Engineer: The target is an alpha/beta domain hydrolase, with this sequence: MLFEGFTLEERSVEGQSLRLRRGGEGPPLLLLHGNPQTHMMWHRVAPVLARRYSVVCPDLRGYGFSGKPGVSARSAAHSKRAMAADLAGLMRQLGHERFQLVAHDRGARVAHRLALDFPDAVQKLAVLDIVPTIEHFERTDMSFALGYYHWFFLAQKHDLPERMILRDVEDWFDLQTSREPKDRGFFHPEARADYLAALKLPGTVTSICEDYRAAAGIDLEHDRASRAAGEKIRCPLLALWGAKGSIGKWYDPLALWSAYAAQPVTGHAVNSGHYLAEEAPDEVLAALDKFLDA
The starting binder is this minibinder: QSLLDELPPEQVQKLREIMYSMIDKVFEEMEANEDEEENEDMLEVFVFEMKYAMLAKGLTQAQFEELLSELADESPKFQKAKDMWKKIQ

Here is the predicted structure of the unmutated complex.
Amino acid sequence: MLFEGFTLEERSVEGQSLRLRRGGEGPPLLLLHGNPQTHMMWHRVAPVLARRYSVVCPDLRGYGFSGKPGVSARSAAHSKRAMAADLAGLMRQLGHERFQLVAHDRGARVAHRLALDFPDAVQKLAVLDIVPTIEHFERTDMSFALGYYHWFFLAQKHDLPERMILRDVEDWFDLQTSREPKDRGFFHPEARADYLAALKLPGTVTSICEDYRAAAGIDLEHDRASRAAGEKIRCPLLALWGAKGSIGKWYDPLALWSAYAAQPVTGHAVNSGHYLAEEAPDEVLAALDKFLDA
Amino acid sequence: QSLLDELPPEQVQKLREIMYSMIDKVFEEMEANEDEEENEDMLEVFVFEMKYAMLAKGLTQAQFEELLSELADESPKFQKAKDMWKKIQ
Repeated sequence: MLFEGFTLEERSVEGQSLRLRRGGEGPPLLLLHGNPQTHMMWHRVAPVLARRYSVVCPDLRGYGFSGKPGVSARSAAHSKRAMAADLAGLMRQLGHERFQLVAHDRGARVAHRLALDFPDAVQKLAVLDIVPTIEHFERTDMSFALGYYHWFFLAQKHDLPERMILRDVEDWFDLQTSREPKDRGFFHPEARADYLAALKLPGTVTSICEDYRAAAGIDLEHDRASRAAGEKIRCPLLALWGAKGSIGKWYDPLALWSAYAAQPVTGHAVNSGHYLAEEAPDEVLAALDKFLDA
Repeated sequence: QSLLDELPPEQVQKLREIMYSMIDKVFEEMEANEDEEENEDMLEVFVFEMKYAMLAKGLTQAQFEELLSELADESPKFQKAKDMWKKIQ
């Protein structure tokens, strides 16, 4: 059974429904998943961390079994700012006004905004397999556009991506999450079932598209405004990326993150593709053990 | 009893000044723009931005809603913002 000893909960945070699991005792630790997953991606990591931390694993707004706010002007209801505010509110509701934060993929983009908008709340930040959103867009070339084509496809207007994905959600999930069918063996069957069940819920595919529409518009405006104002992540920052993935091939992640951090950035590649916590949990746990405060 | 009474009066006054600065700026932009549908979208986005600015300053949503209601009683601009907030709930 996954997440043994954790409680499955649903909480209303200022009107937004969030599904979450939490467990363990100790300093508060928030774990954020990305697209197209749910909090279940933490199933190999969260139980180990729960031995030393009070671990909180929510589904992001629009994802998993959390509420789906629908389409909004400029996708504002799915801005990383809106999603970060959910999580600050959730942690405060749980009595955790200060916490450490580990985040993957789209969750790490939320975490970046959370650390900027709530700098007194985030004590440490670990980001898995991203560079700052601005850097992806400003450095776009043919290789990025082909490899991360979904950043452009999901942002298309007039529900085009929604209509195409909903024709065969499982096929979309499988092709988006793996380059080869034989390489999908690292997804635990119960976790994969949760990801697919969530993707099939009304509103999930729309919310994912709104997330990427926000990223290409209002989120980029927010991030550019922060950069122009000299706002930086104040807490210690750890960046991990998959050695077999594209981040380390396209970028120097430590150099790029250093421009967004007030303190020296540490980190390294782990022996995995994009799904670090599922593919290489022991390396992720070892890095977090050195970085987080128990 | 008002939820705003849980905050120092000095803090409430600073938050009011911030909200006035924000709303005056967005209405100046809307006034310069001829497209009423774009202005409605701008107001919707602005209401999200205003809420998150207040939450980042330590307000709960309930406190934000109460402050917005007080300001709406003083200003037609804030009344439009309050109406938009209710619409998008």

Analyst: Structures and outcomes alike come from computer prediction, with no lab measurement.

Engineer: The first candidate has D to F at position 41 and E to V at position 44. How does that alter the interaction?

Analyst: The predicted interaction is greatly diminished. In the starting binder, both residues sit in helix 2 against target loop residue A73, and E44 hydrogen bonds to its backbone. Valine's side chain cannot make that bond, but either edit could be why the candidate has no reliable placement.

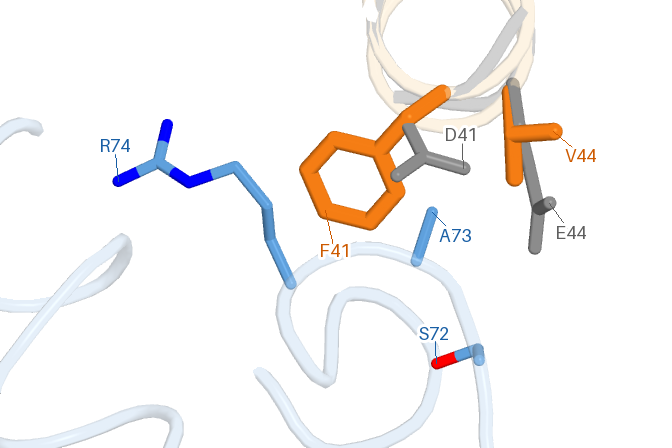
Binder edits D to F at position 41 and E to V at position 44, overlaid on the earlier pose near target S72, A73 and R74, with old side chains gray, new ones orange and target residues blue. In every panel, a dashed line is a polar contact in that particular model; the discussion ignores those that don't recur across predictions.

Engineer: With A to M at position 56, would the binder hold on more firmly?

Analyst: No, far less firmly, the prediction says. Binder A56, in helix 2, only grazes target D117 and F118. A long, nonpolar methionine may suit the charged D117 poorly, though the modelled complex is too uncertain to show that.

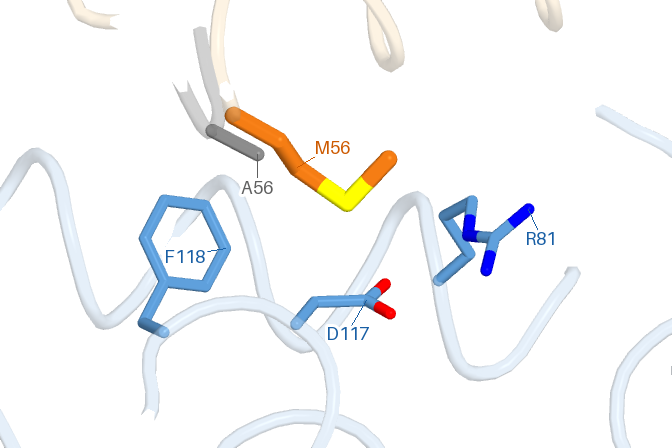
A to M at binder position 56, with target R81, D117 and F118.

Engineer: Could E to M at position 49 with Y to H at position 52 boost binding?

Analyst: No, expected binding falls sharply. Both sit in helix 2, where binder E49 forms a salt bridge with target R81 and hydrogen bonds to H222, while binder Y52 lies against target R81, A82 and A85. Losing the charge or shrinking the ring could each explain why no dependable pose emerges.

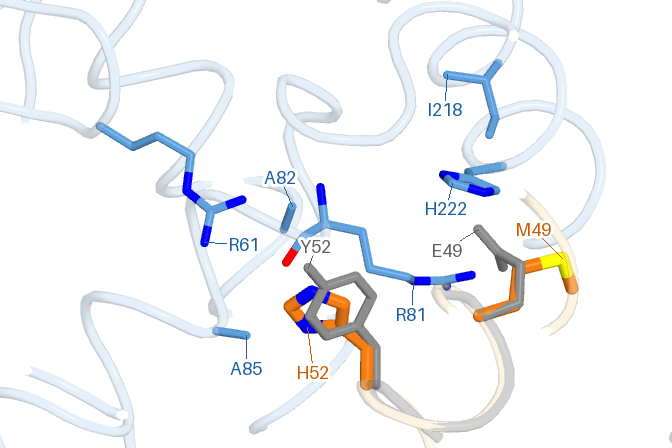
E to M at binder position 49 and Y to H at position 52, overlaid on the earlier pose near target R81, A82, A85 and H222.

Engineer: Is binding gained or reduced with L to E at position 59?

Analyst: Heavily reduced in the prediction, with no trustworthy pose. Binder L59 lies in a loop and just brushes target R92, so the contacts don't explain so large a loss.

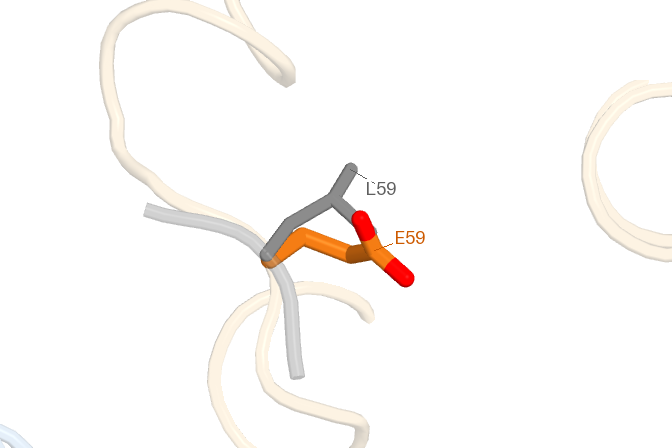
L to E at binder position 59, with no target residue close enough to draw.

Engineer: What does E to Q at position 44 do to the interaction?

Analyst: It greatly weakens the predicted interaction and leaves the binder's placement uncertain. Glutamine is about the size of binder E44 but neutral, which suggests that the bond to target A73's backbone favors a charged acceptor.

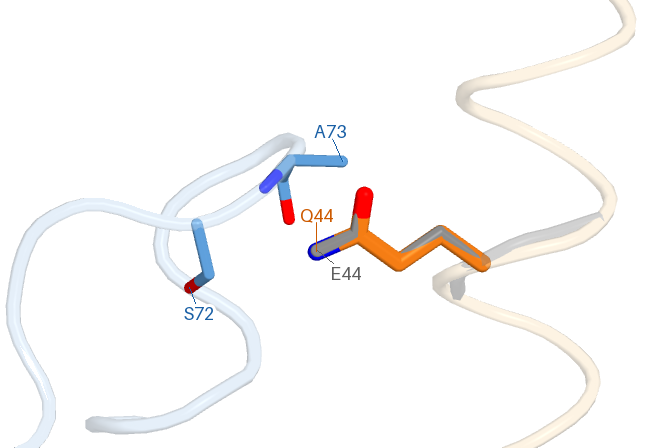
E to Q at binder position 44, overlaid on the earlier pose near target S72 and A73.

Engineer: Would E to A at position 49 with Y to I at position 52 give a firmer hold?

Analyst: No, the computed hold is much weaker, without a credible pose. Alanine cannot reproduce the polar bonds to target R81 and H222, and isoleucine lacks tyrosine's broad face for covering A82 and A85. Their separate effects are unknown.

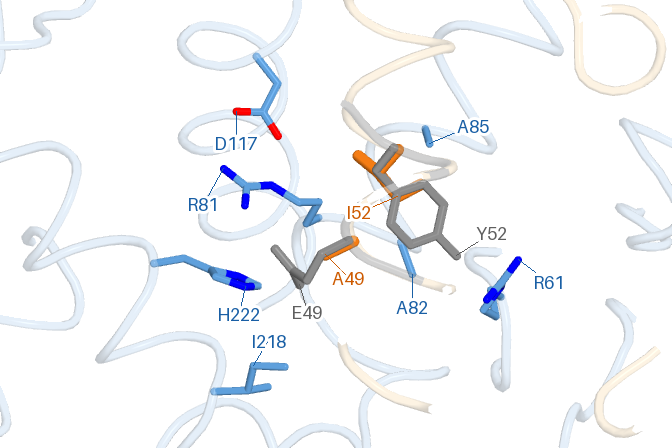
E to A at binder position 49 and Y to I at position 52, overlaid on the earlier pose near target R81, A82, A85 and H222.

Engineer: Could D to I at position 41 strengthen binding?

Analyst: No, predicted binding drops steeply, and the pose becomes unreliable. Binder D41 simply rests against target A73. A nonpolar residue could do that in principle, so this contact leaves the result unexplained.

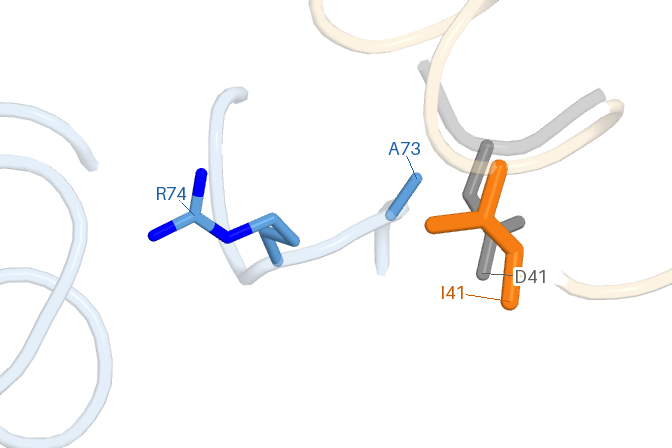
D to I at binder position 41, with target A73 and R74.

Engineer: Is binding gained or lost with E to V at position 49?

Analyst: Lost, by a wide predicted margin, with no settled pose. This isolates binder E49. Like methionine and alanine, valine offers target R81 no charge and H222 no hydrogen bond, so those interactions probably help anchor helix 2.

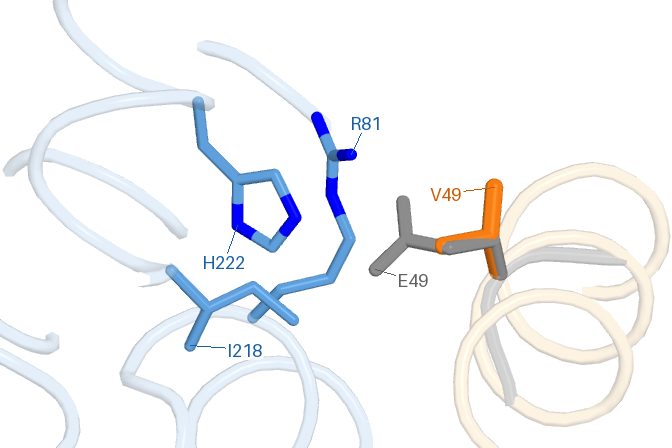
E to V at binder position 49, overlaid on the earlier pose near target R81, I218 and H222.

Engineer: How does A to R at position 56 alter the interaction?

Analyst: The predicted interaction is enhanced, and this becomes the running best. Binder R56 reaches target D117, on a helix, and forms a salt bridge that neither alanine nor methionine can make. That apparently outweighs its nearness to the positive target R81. In this model, binder E49 no longer bridges to R81, and binder Y52 hydrogen bonds to target R61.

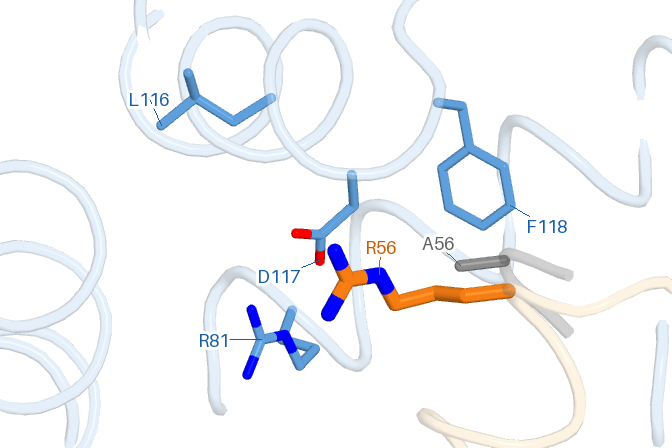
A to R at binder position 56, with target R81, D117 and F118.

Engineer: With R56 kept, would E to M at position 44 and Y to E at position 52 tighten the grip?

Analyst: No, the modelled grip is far looser, and the placement is doubtful. Methionine gives up the side-chain bond to target A73, while glutamate puts a charge where a ring covered target A82 and A85. Either might be responsible.

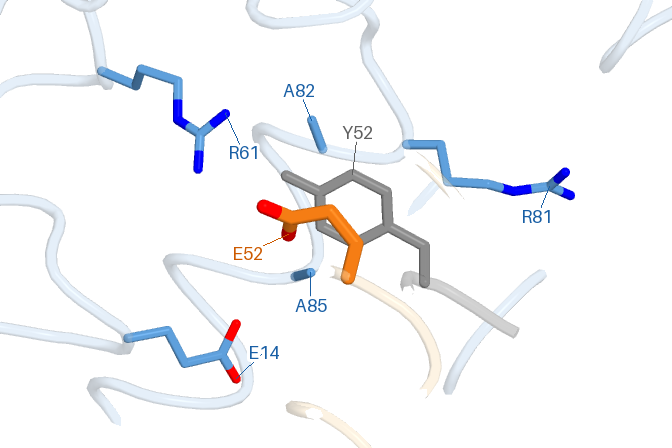
Y to E at binder position 52, with target R61, R81, A82 and A85.

Engineer: Could E to M at position 49 with T to I at position 60 improve binding?

Analyst: No, it is predicted to be far worse than the running best, with no convincing pose. Binder T60, in a loop, hardly meets target E14. Losing binder E49's hydrogen bond to target H222 is a plausible cause, though the edits aren't separated.

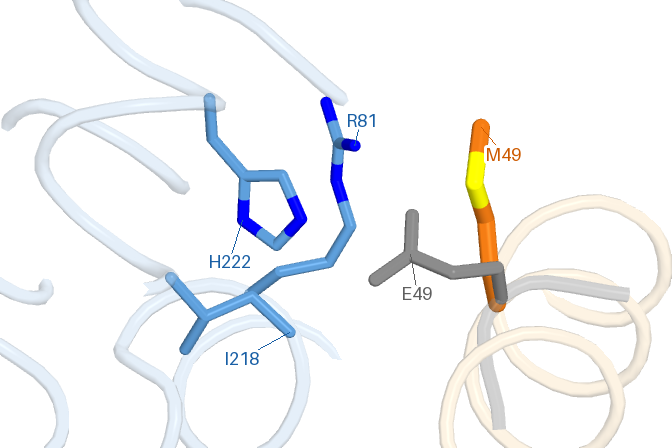
E to M at binder position 49, overlaid on the earlier pose near target R81, I218 and H222.

Engineer: Does binding rise or fall with D to E at position 41 and Y to K at position 52?

Analyst: It falls a long way in the prediction, which finds no dependable pose. Glutamate keeps the charge beside target A73 but adds length. Lysine replaces the ring with a positive charge near target R61 and R81, so repulsion may contribute.

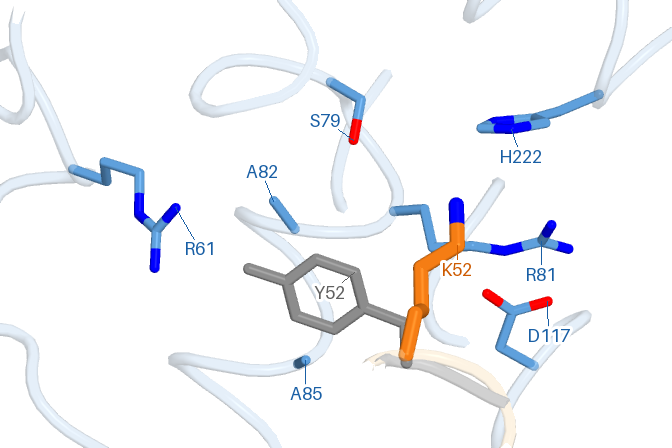
Y to K at binder position 52, overlaid on the earlier pose near target R61, R81, A82 and A85.

Engineer: What effect does L to M at position 15 have?

Analyst: The predicted interaction is about the same, so the running best stays. This position is in binder helix 1, and neither of these similar, nonpolar side chains makes lasting contact with the target.

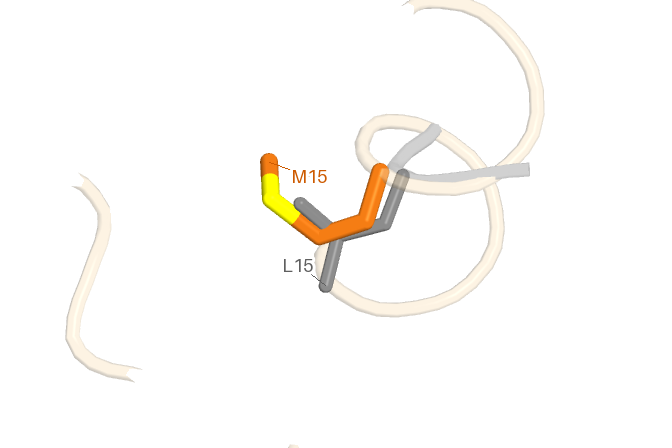
L to M at binder position 15, with no target residue close enough to draw.

Engineer: Would Q to M at position 61 make the binder hold more firmly?

Analyst: No, less firmly in the model. Binder Q61, in helix 3, rests on target loop residue E14 and hydrogen bonds to it through its own backbone. Methionine keeps the packing but loses the bond, perhaps because the backbone shifts.

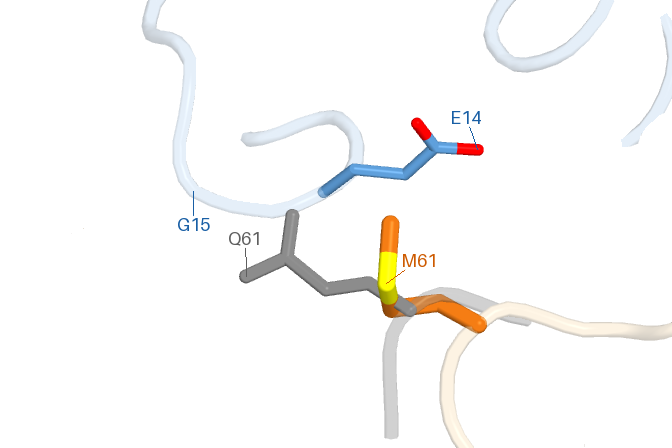
Q to M at binder position 61, with target E14 and G15.

Engineer: Could F to Y at position 48 with T to N at position 60 boost binding?

Analyst: Yes, predicted binding improves, and both edits join the running best. Binder Y48, in helix 2, covers target loop residues S72, A76 and A77 as phenylalanine did, and binder N60 still only skims target E14. The contacts don't explain the gain, and neither edit can be credited alone. Binder E49's salt bridge with target R81 is also present again.

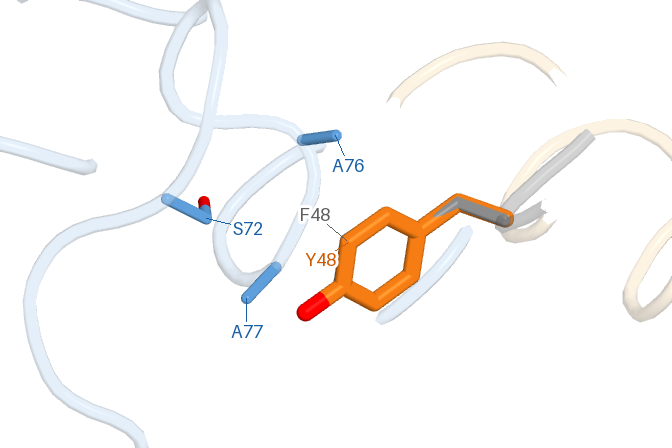
F to Y at binder position 48, with target S72, A76 and A77.

Engineer: Is binding gained or reduced with D to Y at position 41 and Q to H at position 61?

Analyst: Reduced, in the prediction. Binder Y41 keeps contact with target A73, reaches R74 and hydrogen bonds to its backbone. Binder H61 retains the earlier contacts with target E14 and adds a bond to that residue's backbone. However, binder E49 loses its salt bridge with target R81, which may offset those additions.

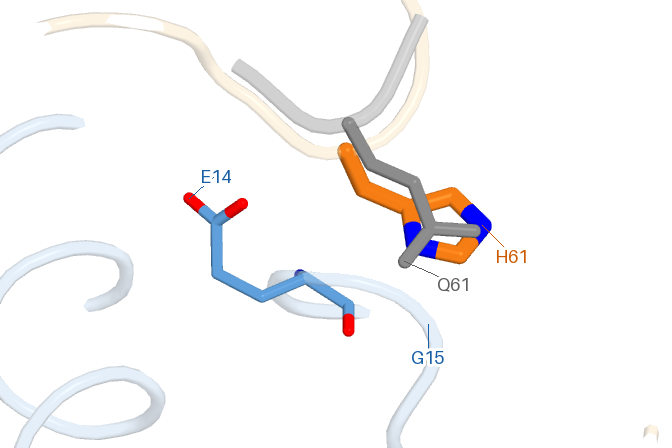
Q to H at binder position 61, with target E14 and G15.

Engineer: Which design is best overall?

Analyst: The one carrying R56, Y48 and N60, with a confidently modelled interface and far better predicted binding than the start: QSLLDELPPEQVQKLREIMYSMIDKVFEEMEANEDEEENEDMLEVFVYEMKYAMLRKGLNQAQFEELLSELADESPKFQKAKDMWKKIQ

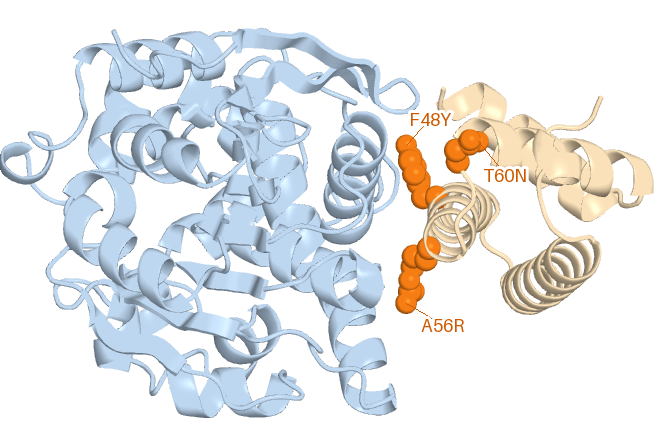
The whole final complex, with the target pale blue, the binder pale orange and side chains that differ from the start as orange spheres.

Engineer: What does this target want from a binder?

Analyst: The predictions favor an interface carried by binder helix 2. Along the target loop, they favor D41 and a negative E44 at A73, V45 against A73 and R74, and an aromatic ring at binder position 48 over S72, A76 and A77. Facing the target helices, they favor E49 for R81 and H222, Y52 over R81, A82 and A85, and a long, positive R56 for D117. The case for Y52 is less direct, since it never changes alone. In helix 3, binder Q61 supplies a backbone bond to target E14, and N60 beside it is supported only together with Y48.

They disfavor removing the charge at binder position 44 or 49, isoleucine at 41, methionine at 56 or 61, and glutamate at 59. Extra hydrogen bonds do not guarantee better predicted binding, especially when an existing salt bridge disappears.